# Nanobody replacements against an Mrr-like N-terminal domain

The target is the restriction system protein Mrr-like N-terminal domain-containing protein from an Actinomycetes bacterium.

Target sequence: MTEKWPTSAELTEAFLRVLSRSGGSATVTELDLGVIEEIKLSTTLLAVKRSGNRGEIQYRLAWVRTKAKQNGLVTREADRNWKITDKGQAQVK

Starting nanobody, numbered sequentially: QVQLQESGGGLVQPGGSLRLSCAASGSISNIFLMGWYRQPPGKQREWVATIYRSGSIDYADSVKGRFAISRDNAKNTVYLQMNDLKPEDTAVYYCNALKGLNLSWGQGTQVTVSS

This is the structural model for those sequences.
Amino acid sequence: MTEKWPTSAELTEAFLRVLSRSGGSATVTELDLGVIEEIKLSTTLLAVKRSGNRGEIQYRLAWVRTKAKQNGLVTREADRNWKITDKGQAQVK
Amino acid sequence: QVQLQESGGGLVQPGGSLRLSCAASGSISNIFLMGWYRQPPGKQREWVATIYRSGSIDYADSVKGRFAISRDNAKNTVYLQMNDLKPEDTAVYYCNALKGLNLSWGQGTQVTVSS
């Protein structure tokens, strides 16, 4: 059977947990790697490409961050860190 | 670039043990995870075990309790201790490593479990 991707909801939950556990602020690379570990993403899925050299997981996690920002759960900091808001912290499971 | 070299494969009888090694070289700082996959004859490559930089470890159900992954950070080497080997463990065993979001693979080492 082909492995299934985690849903956007599952990725968002993992993203917020990872960011919160990182002291509420982390770089994109730290967050992507943290989520990969948190959900135990297989290297089969890690190897899947979206386009060119961009991985499918990178694409999905970029979308997660964009929606989380739109929903007020995180902000993008000037030092290239993503920071969790009080609203985002309240949604950490 | 991370280069990986597996070793320790061979022929072993059912019930026997082997220890595989995977040495990482090149640009090895900040490797996030290393792991083992295997490809049995005529079958697709399948996951065996992963060790994360954090120390977290996961195993495929088919090897749980029989295989142990470990790491020697001073040598940049990951090991797979394989105990109670069965004919179905026969495969080429591949090591991989994730640095950033880039995967690197070794060339593989043959393990054959046969009487």

All structures and binding changes here are computed predictions, not lab measurements.

## The loops around target Glu37

Trial 1 makes Phe32Ser and Leu33Tyr in the binder's CDR1. Phe32 rests against target Leu33 and Glu37, while binder Leu33 only grazes target Thr43. Predicted binding is far weaker than for the starting design, which remains the baseline. The variant has no reliable docking position, and either the lost ring or the added bulk could be responsible.

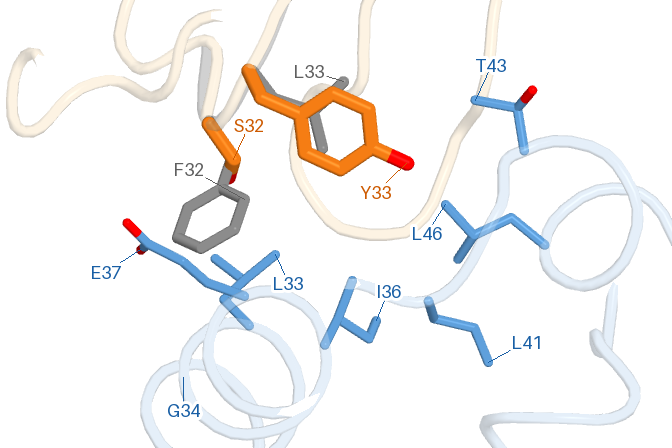
Phe32Ser and Leu33Tyr near target Leu33, Glu37 and Thr43, with old side chains gray, new ones orange and target residues blue. Only one of the repeated predictions is pictured each time, with dashes for its possible hydrogen bonds; some don't hold up in repeat predictions, and the text doesn't count them.

Trial 2 pairs Tyr52Phe in CDR2 with Leu101Tyr in CDR3, where the old residues lean on target Glu37 and Gln58, respectively. The pair ranks lower and is dropped. Its placement is uncertain, so removing one hydroxyl cannot be separated from adding a phenol ring elsewhere.

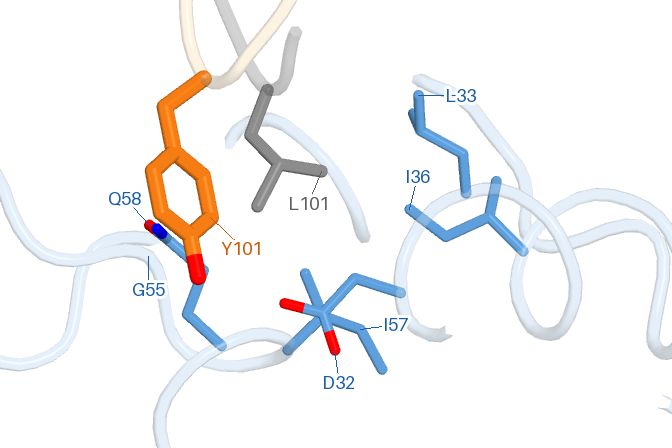
Leu101Tyr, overlaid on the earlier pose, near target Leu33, Ile36 and Gln58.

Trial 3 is Ser56Asn, at a CDR2 serine that hardly reaches target Glu37. Predicted binding is stronger, and this becomes the baseline. Asn56 hydrogen-bonds to Glu37, probably because its longer side chain brings a donor within reach of the carboxylate.

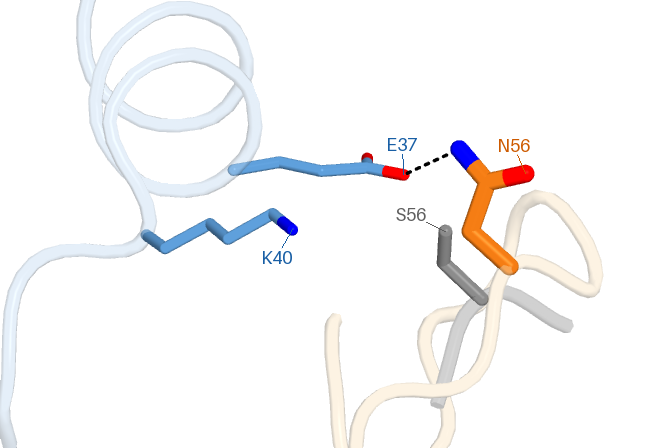
Ser56Asn beside target Glu37 and Lys40.

## CDR3 at target Thr43 and Gln58

Trial 4 tries Leu103Val in CDR3, where the baseline's leucine sits against target Thr43. The ranking is about level, so the baseline stays. Val103 meets target Thr43 and Leu46, and binder Asn96 and Trp105 settle against Thr43, but framework Tyr37 loses a hydrogen bond to it. These changes may cancel out.

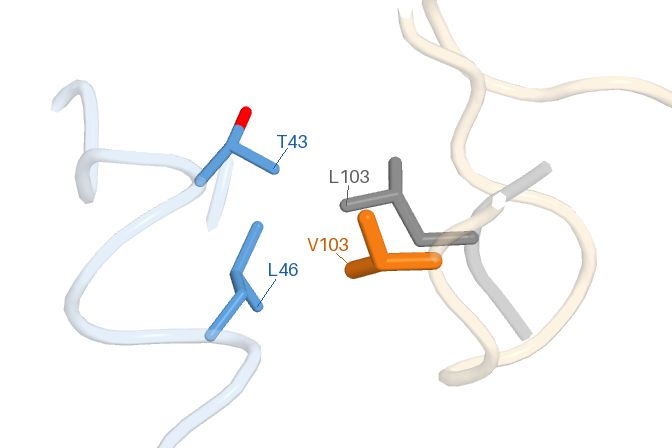
Leu103Val with target Thr43 and Leu46.

Trial 5 combines Tyr52Ser and Leu101Met, altering the residues that touch target Glu37 and Gln58. It comes out far behind in the prediction and is discarded. No dependable pose emerges. Losing the ring and gaining a more flexible chain are both plausible costs.

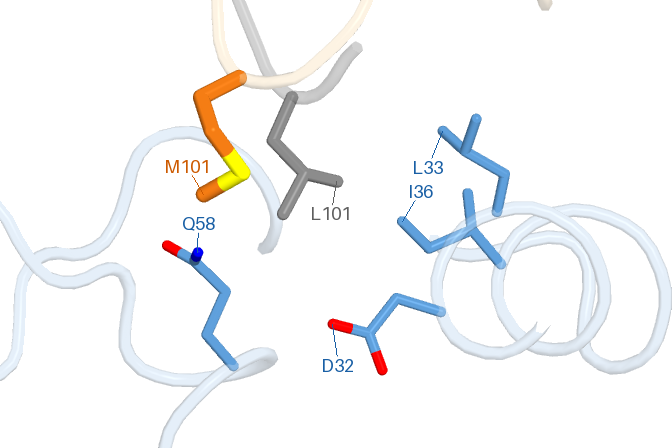
Leu101Met, overlaid on the earlier pose, near target Ile36 and Gln58.

Trial 6 changes only the leucine facing target Gln58, with Leu101Ile. Predicted binding is much weaker, and Leu101 stays. Isoleucine still touches Gln58, so the contacts do not explain the drop. Branching close to the backbone may suit this loop poorly.

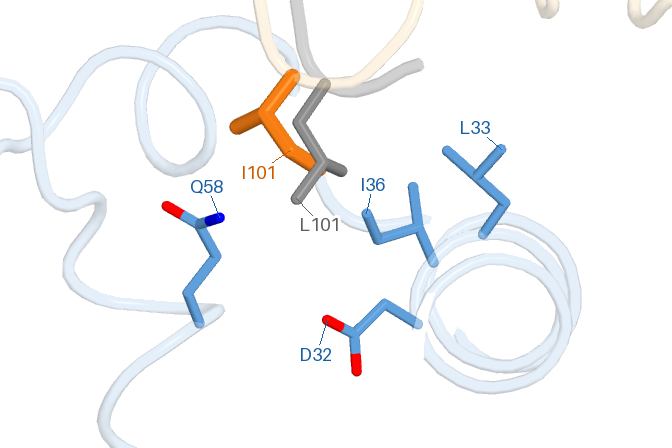
Leu101Ile near target Asp32, Leu33, Ile36 and Gln58.

## CDR2 along the helix bearing target Glu30 and Glu37

Trial 7 makes Arg53Thr, at a CDR2 arginine that forms a salt bridge with target Glu30 in the baseline. The variant ranks lower and is set aside. Thr53 makes no consistent target contact, presumably being too short and lacking the complementary charge.

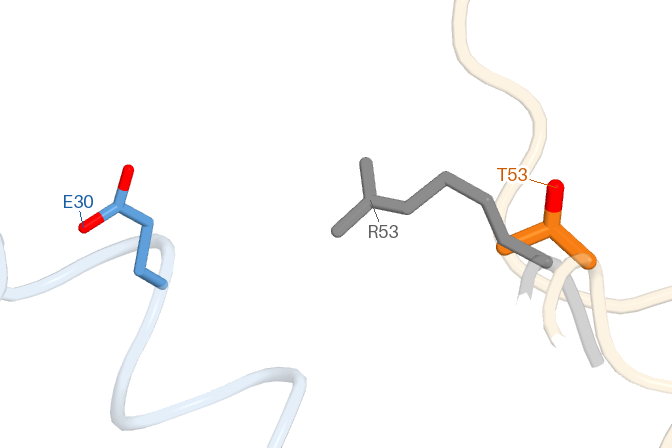
Arg53Thr opposite target Glu30.

Trial 8 applies Phe32Ser and Arg53Ser, at the ring lying against target Leu33 and Glu37 and the arginine paired with target Glu30. Predicted binding falls sharply, leaving the baseline unchanged. The complex cannot be placed with confidence. Both trials containing Ser32 fare badly, which suggests the ring matters, though neither isolates it.

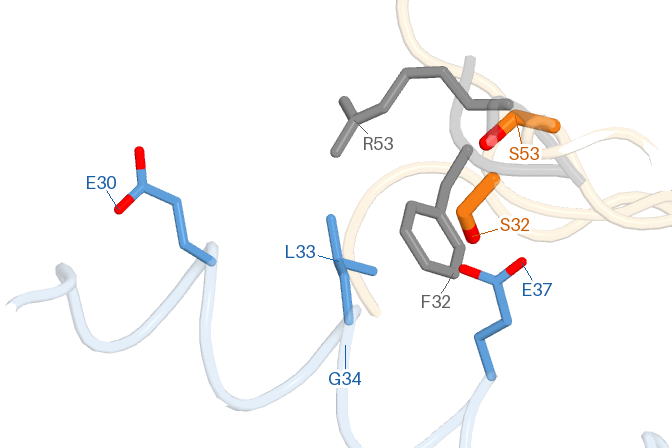
Phe32Ser and Arg53Ser with target Glu30, Leu33 and Glu37.

Trial 9 enlarges the ring resting on target Glu37, with Tyr52Trp. It comes out behind in the prediction, so tyrosine is retained. Trp52 touches target Ile36 and Lys40 as well as Glu37, so wider contact is not enough. The indole may fit awkwardly among these mostly charged neighbors.

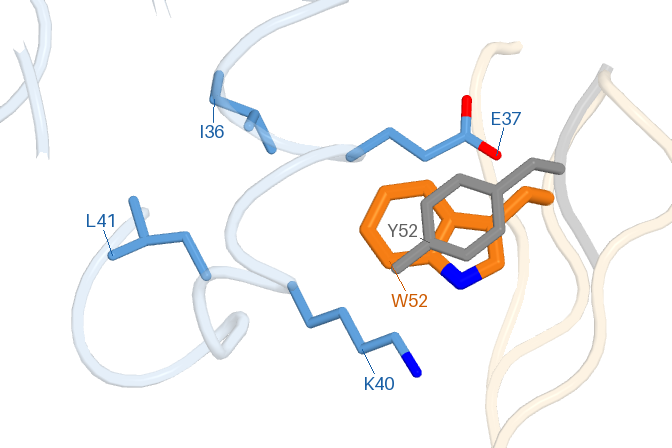
Tyr52Trp among target Ile36, Glu37 and Lys40.

Trial 10 joins Tyr52Leu to Asn96Asp in CDR3. Tyr52 contacts target Glu37, and Asn96 just brushes target Thr43. The pair ranks far lower and is not kept. Without a trustworthy pose the cause is unclear, although every variant lacking Tyr52 has fallen behind.

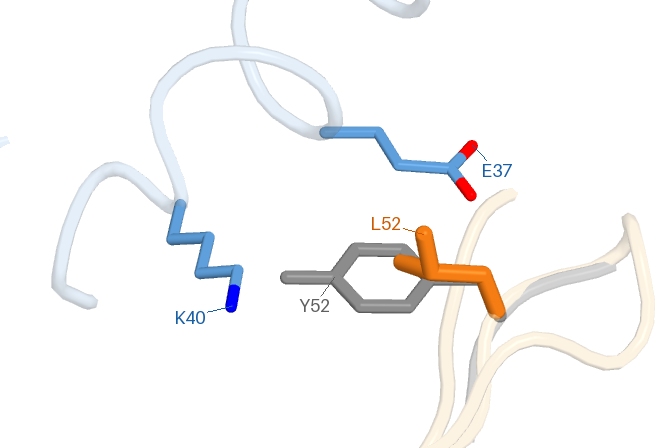
Tyr52Leu, overlaid on the earlier pose, beside target Glu37 and Lys40.

## Around target Ile36, Leu46 and the nearby lysines

Trial 11 introduces Leu98Tyr and Leu101Phe in CDR3. Leu98 only skims target Leu33 and Leu46, while Leu101 contacts target Gln58. Predicted binding is far stronger, and both enter the baseline.

Tyr98 lies against target Ile36 and Leu46. Phe101 spreads across target Asp32, Leu33, Ile36 and Gln58, and makes a backbone hydrogen bond to target Lys49. Binder Asn102 also bonds to Lys49, and binder Phe32 reaches Ile36. The rings probably cover a nonpolar patch that the leucines left partly open, but their individual shares are unknown.

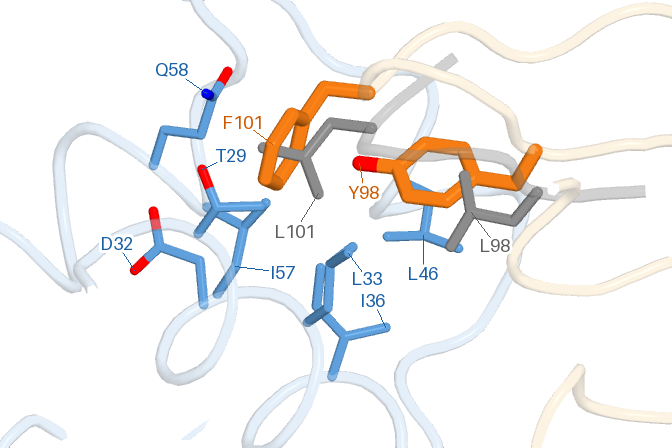
Leu98Tyr and Leu101Phe with target Asp32, Leu33, Ile36, Leu46 and Gln58.

Trial 12 is Tyr98Ile, at the ring spanning target Ile36 and Leu46. It ranks far lower, so Tyr98 stays. Isoleucine keeps Leu46 but loses Ile36, suggesting that this position needs reach as well as hydrophobicity.

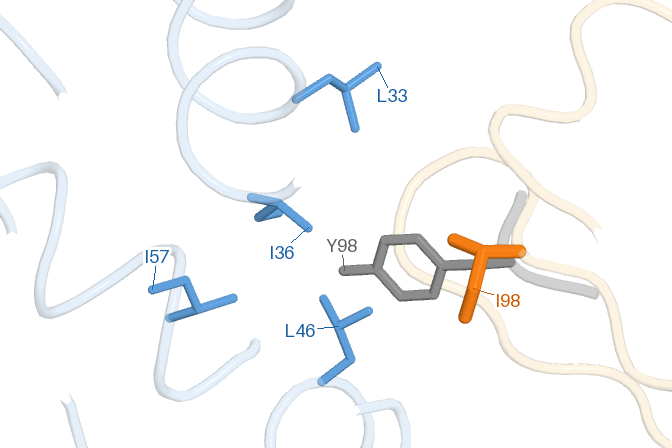
Tyr98Ile near target Ile36 and Leu46.

Trial 13 makes Asp58Ser in CDR2 and Asn102Phe in CDR3. Asp58 lies against target Lys40 in a salt bridge, and Asn102 hydrogen-bonds to target Lys49. Predicted binding weakens, and neither is adopted. Ser58 scarcely meets Lys40, Phe102 has no stable contact, and the backbone bond from binder Phe101 to Lys49 disappears. Losing partners at either lysine could explain the result.

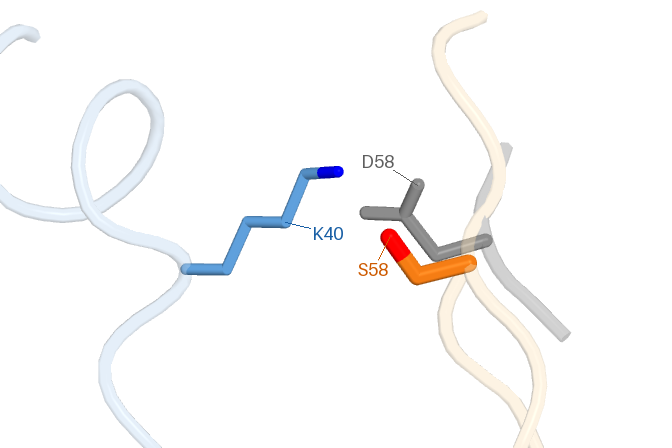
Asp58Ser beside target Lys40.

## The base of CDR3 and its neighbors

Trial 14 tries Asn96Lys, at the asparagine that lightly touches target Thr43. It comes out well behind in the prediction and is dropped. Lys96 forms a salt bridge with target Glu37, but in a different binding pose. The long, positive side chain may be incompatible with the baseline's arrangement.

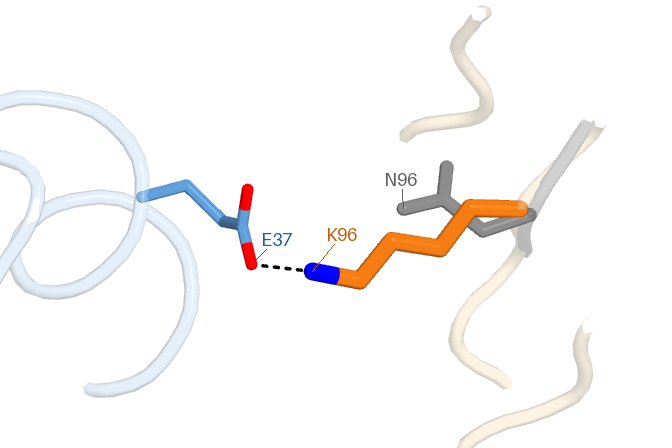
Asn96Lys with target Glu37, the old binder overlaid on the new pose.

Trial 15 combines Asn96Asp and Leu103Val. Both old residues meet target Thr43, the asparagine only faintly. The pair ranks higher and becomes the baseline. Asp96 sits against Thr43 and hydrogen-bonds to it, while Val103 touches target Thr43, Leu46 and Ala47. Binder Tyr37 gives up a hydrogen bond to Thr43, and binder Phe32 loses target Ile36.

A carboxylate is a good acceptor for a threonine hydroxyl, which may explain the gain. Val103 alone was neutral, but on an earlier baseline, so Asp96 cannot take sole credit. Its success here does hint that Tyr52Leu was the liability in trial 10.

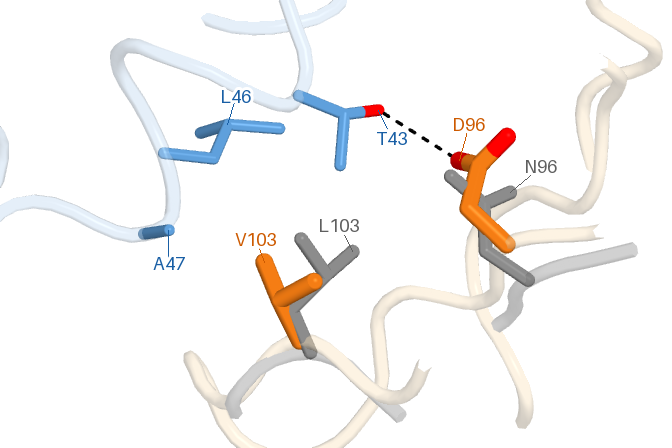
Asn96Asp and Leu103Val with target Thr43, Leu46 and Ala47.

Trial 16 makes Asp58Gln and Tyr98Arg, at the aspartate paired with target Lys40 and the ring covering target Ile36 and Leu46. Predicted binding is far weaker, and the baseline holds. No reliable pose is found. Removing a charge pair and putting a charge on a nonpolar patch could each hurt.

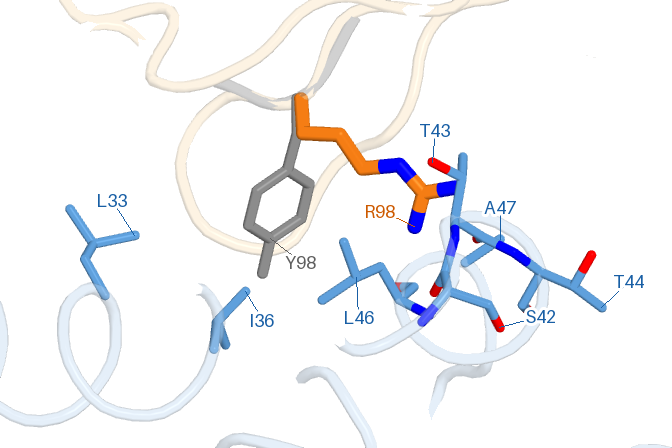
Tyr98Arg, overlaid on the earlier pose, near target Ile36, Thr43 and Leu46.

## What the target wants

The best design comes from trial 15 and carries Ser56Asn, Asn96Asp, Leu98Tyr, Leu101Phe and Leu103Val. It ranks far above the start, with a confidently predicted interface.

Final nanobody: QVQLQESGGGLVQPGGSLRLSCAASGSISNIFLMGWYRQPPGKQREWVATIYRSGNIDYADSVKGRFAISRDNAKNTVYLQMNDLKPEDTAVYYCDAYKGFNVSWGQGTQVTVSS

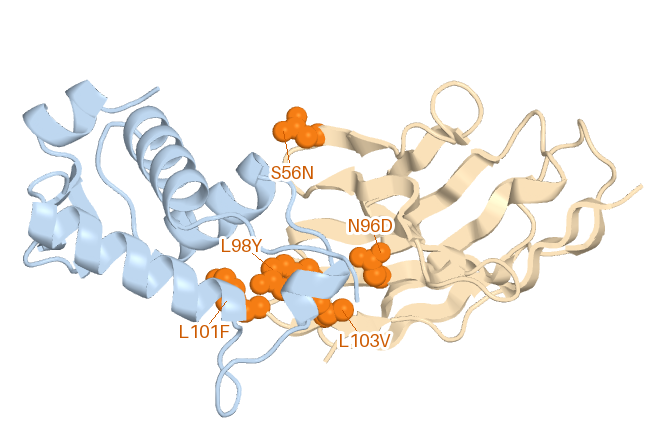
The final complex, with the target pale blue, the binder pale orange and side chains that differ from the start as orange spheres.

The predictions favor aromatic coverage of the helical surface formed by target Leu33, Ile36 and Leu46, supplied by binder Phe32, Tyr98 and Phe101. At target Thr43, they favor a short acceptor, binder Asp96, beside compact Val103, with framework Tyr37 bonding to the target backbone and Trp105 resting alongside.

The charged target residues favor matched partners. Glu37 takes binder Tyr52 and hydrogen bonds from Ser54 and Asn56. Lys40 pairs with binder Asp58, and Lys49 with binder Asn102 and the backbone at 101. Binder Arg53 also seems worth keeping, although its bridge to target Glu30 is not among the final model's contacts.

On the binder, the predictions argue against isoleucine at 98 or 101, lysine at 96, tryptophan at 52 and threonine at 53. More tentatively, since the evidence comes from paired replacements, they also disfavor shrinking Phe32 or Tyr52 and removing the partners of the target's lysines.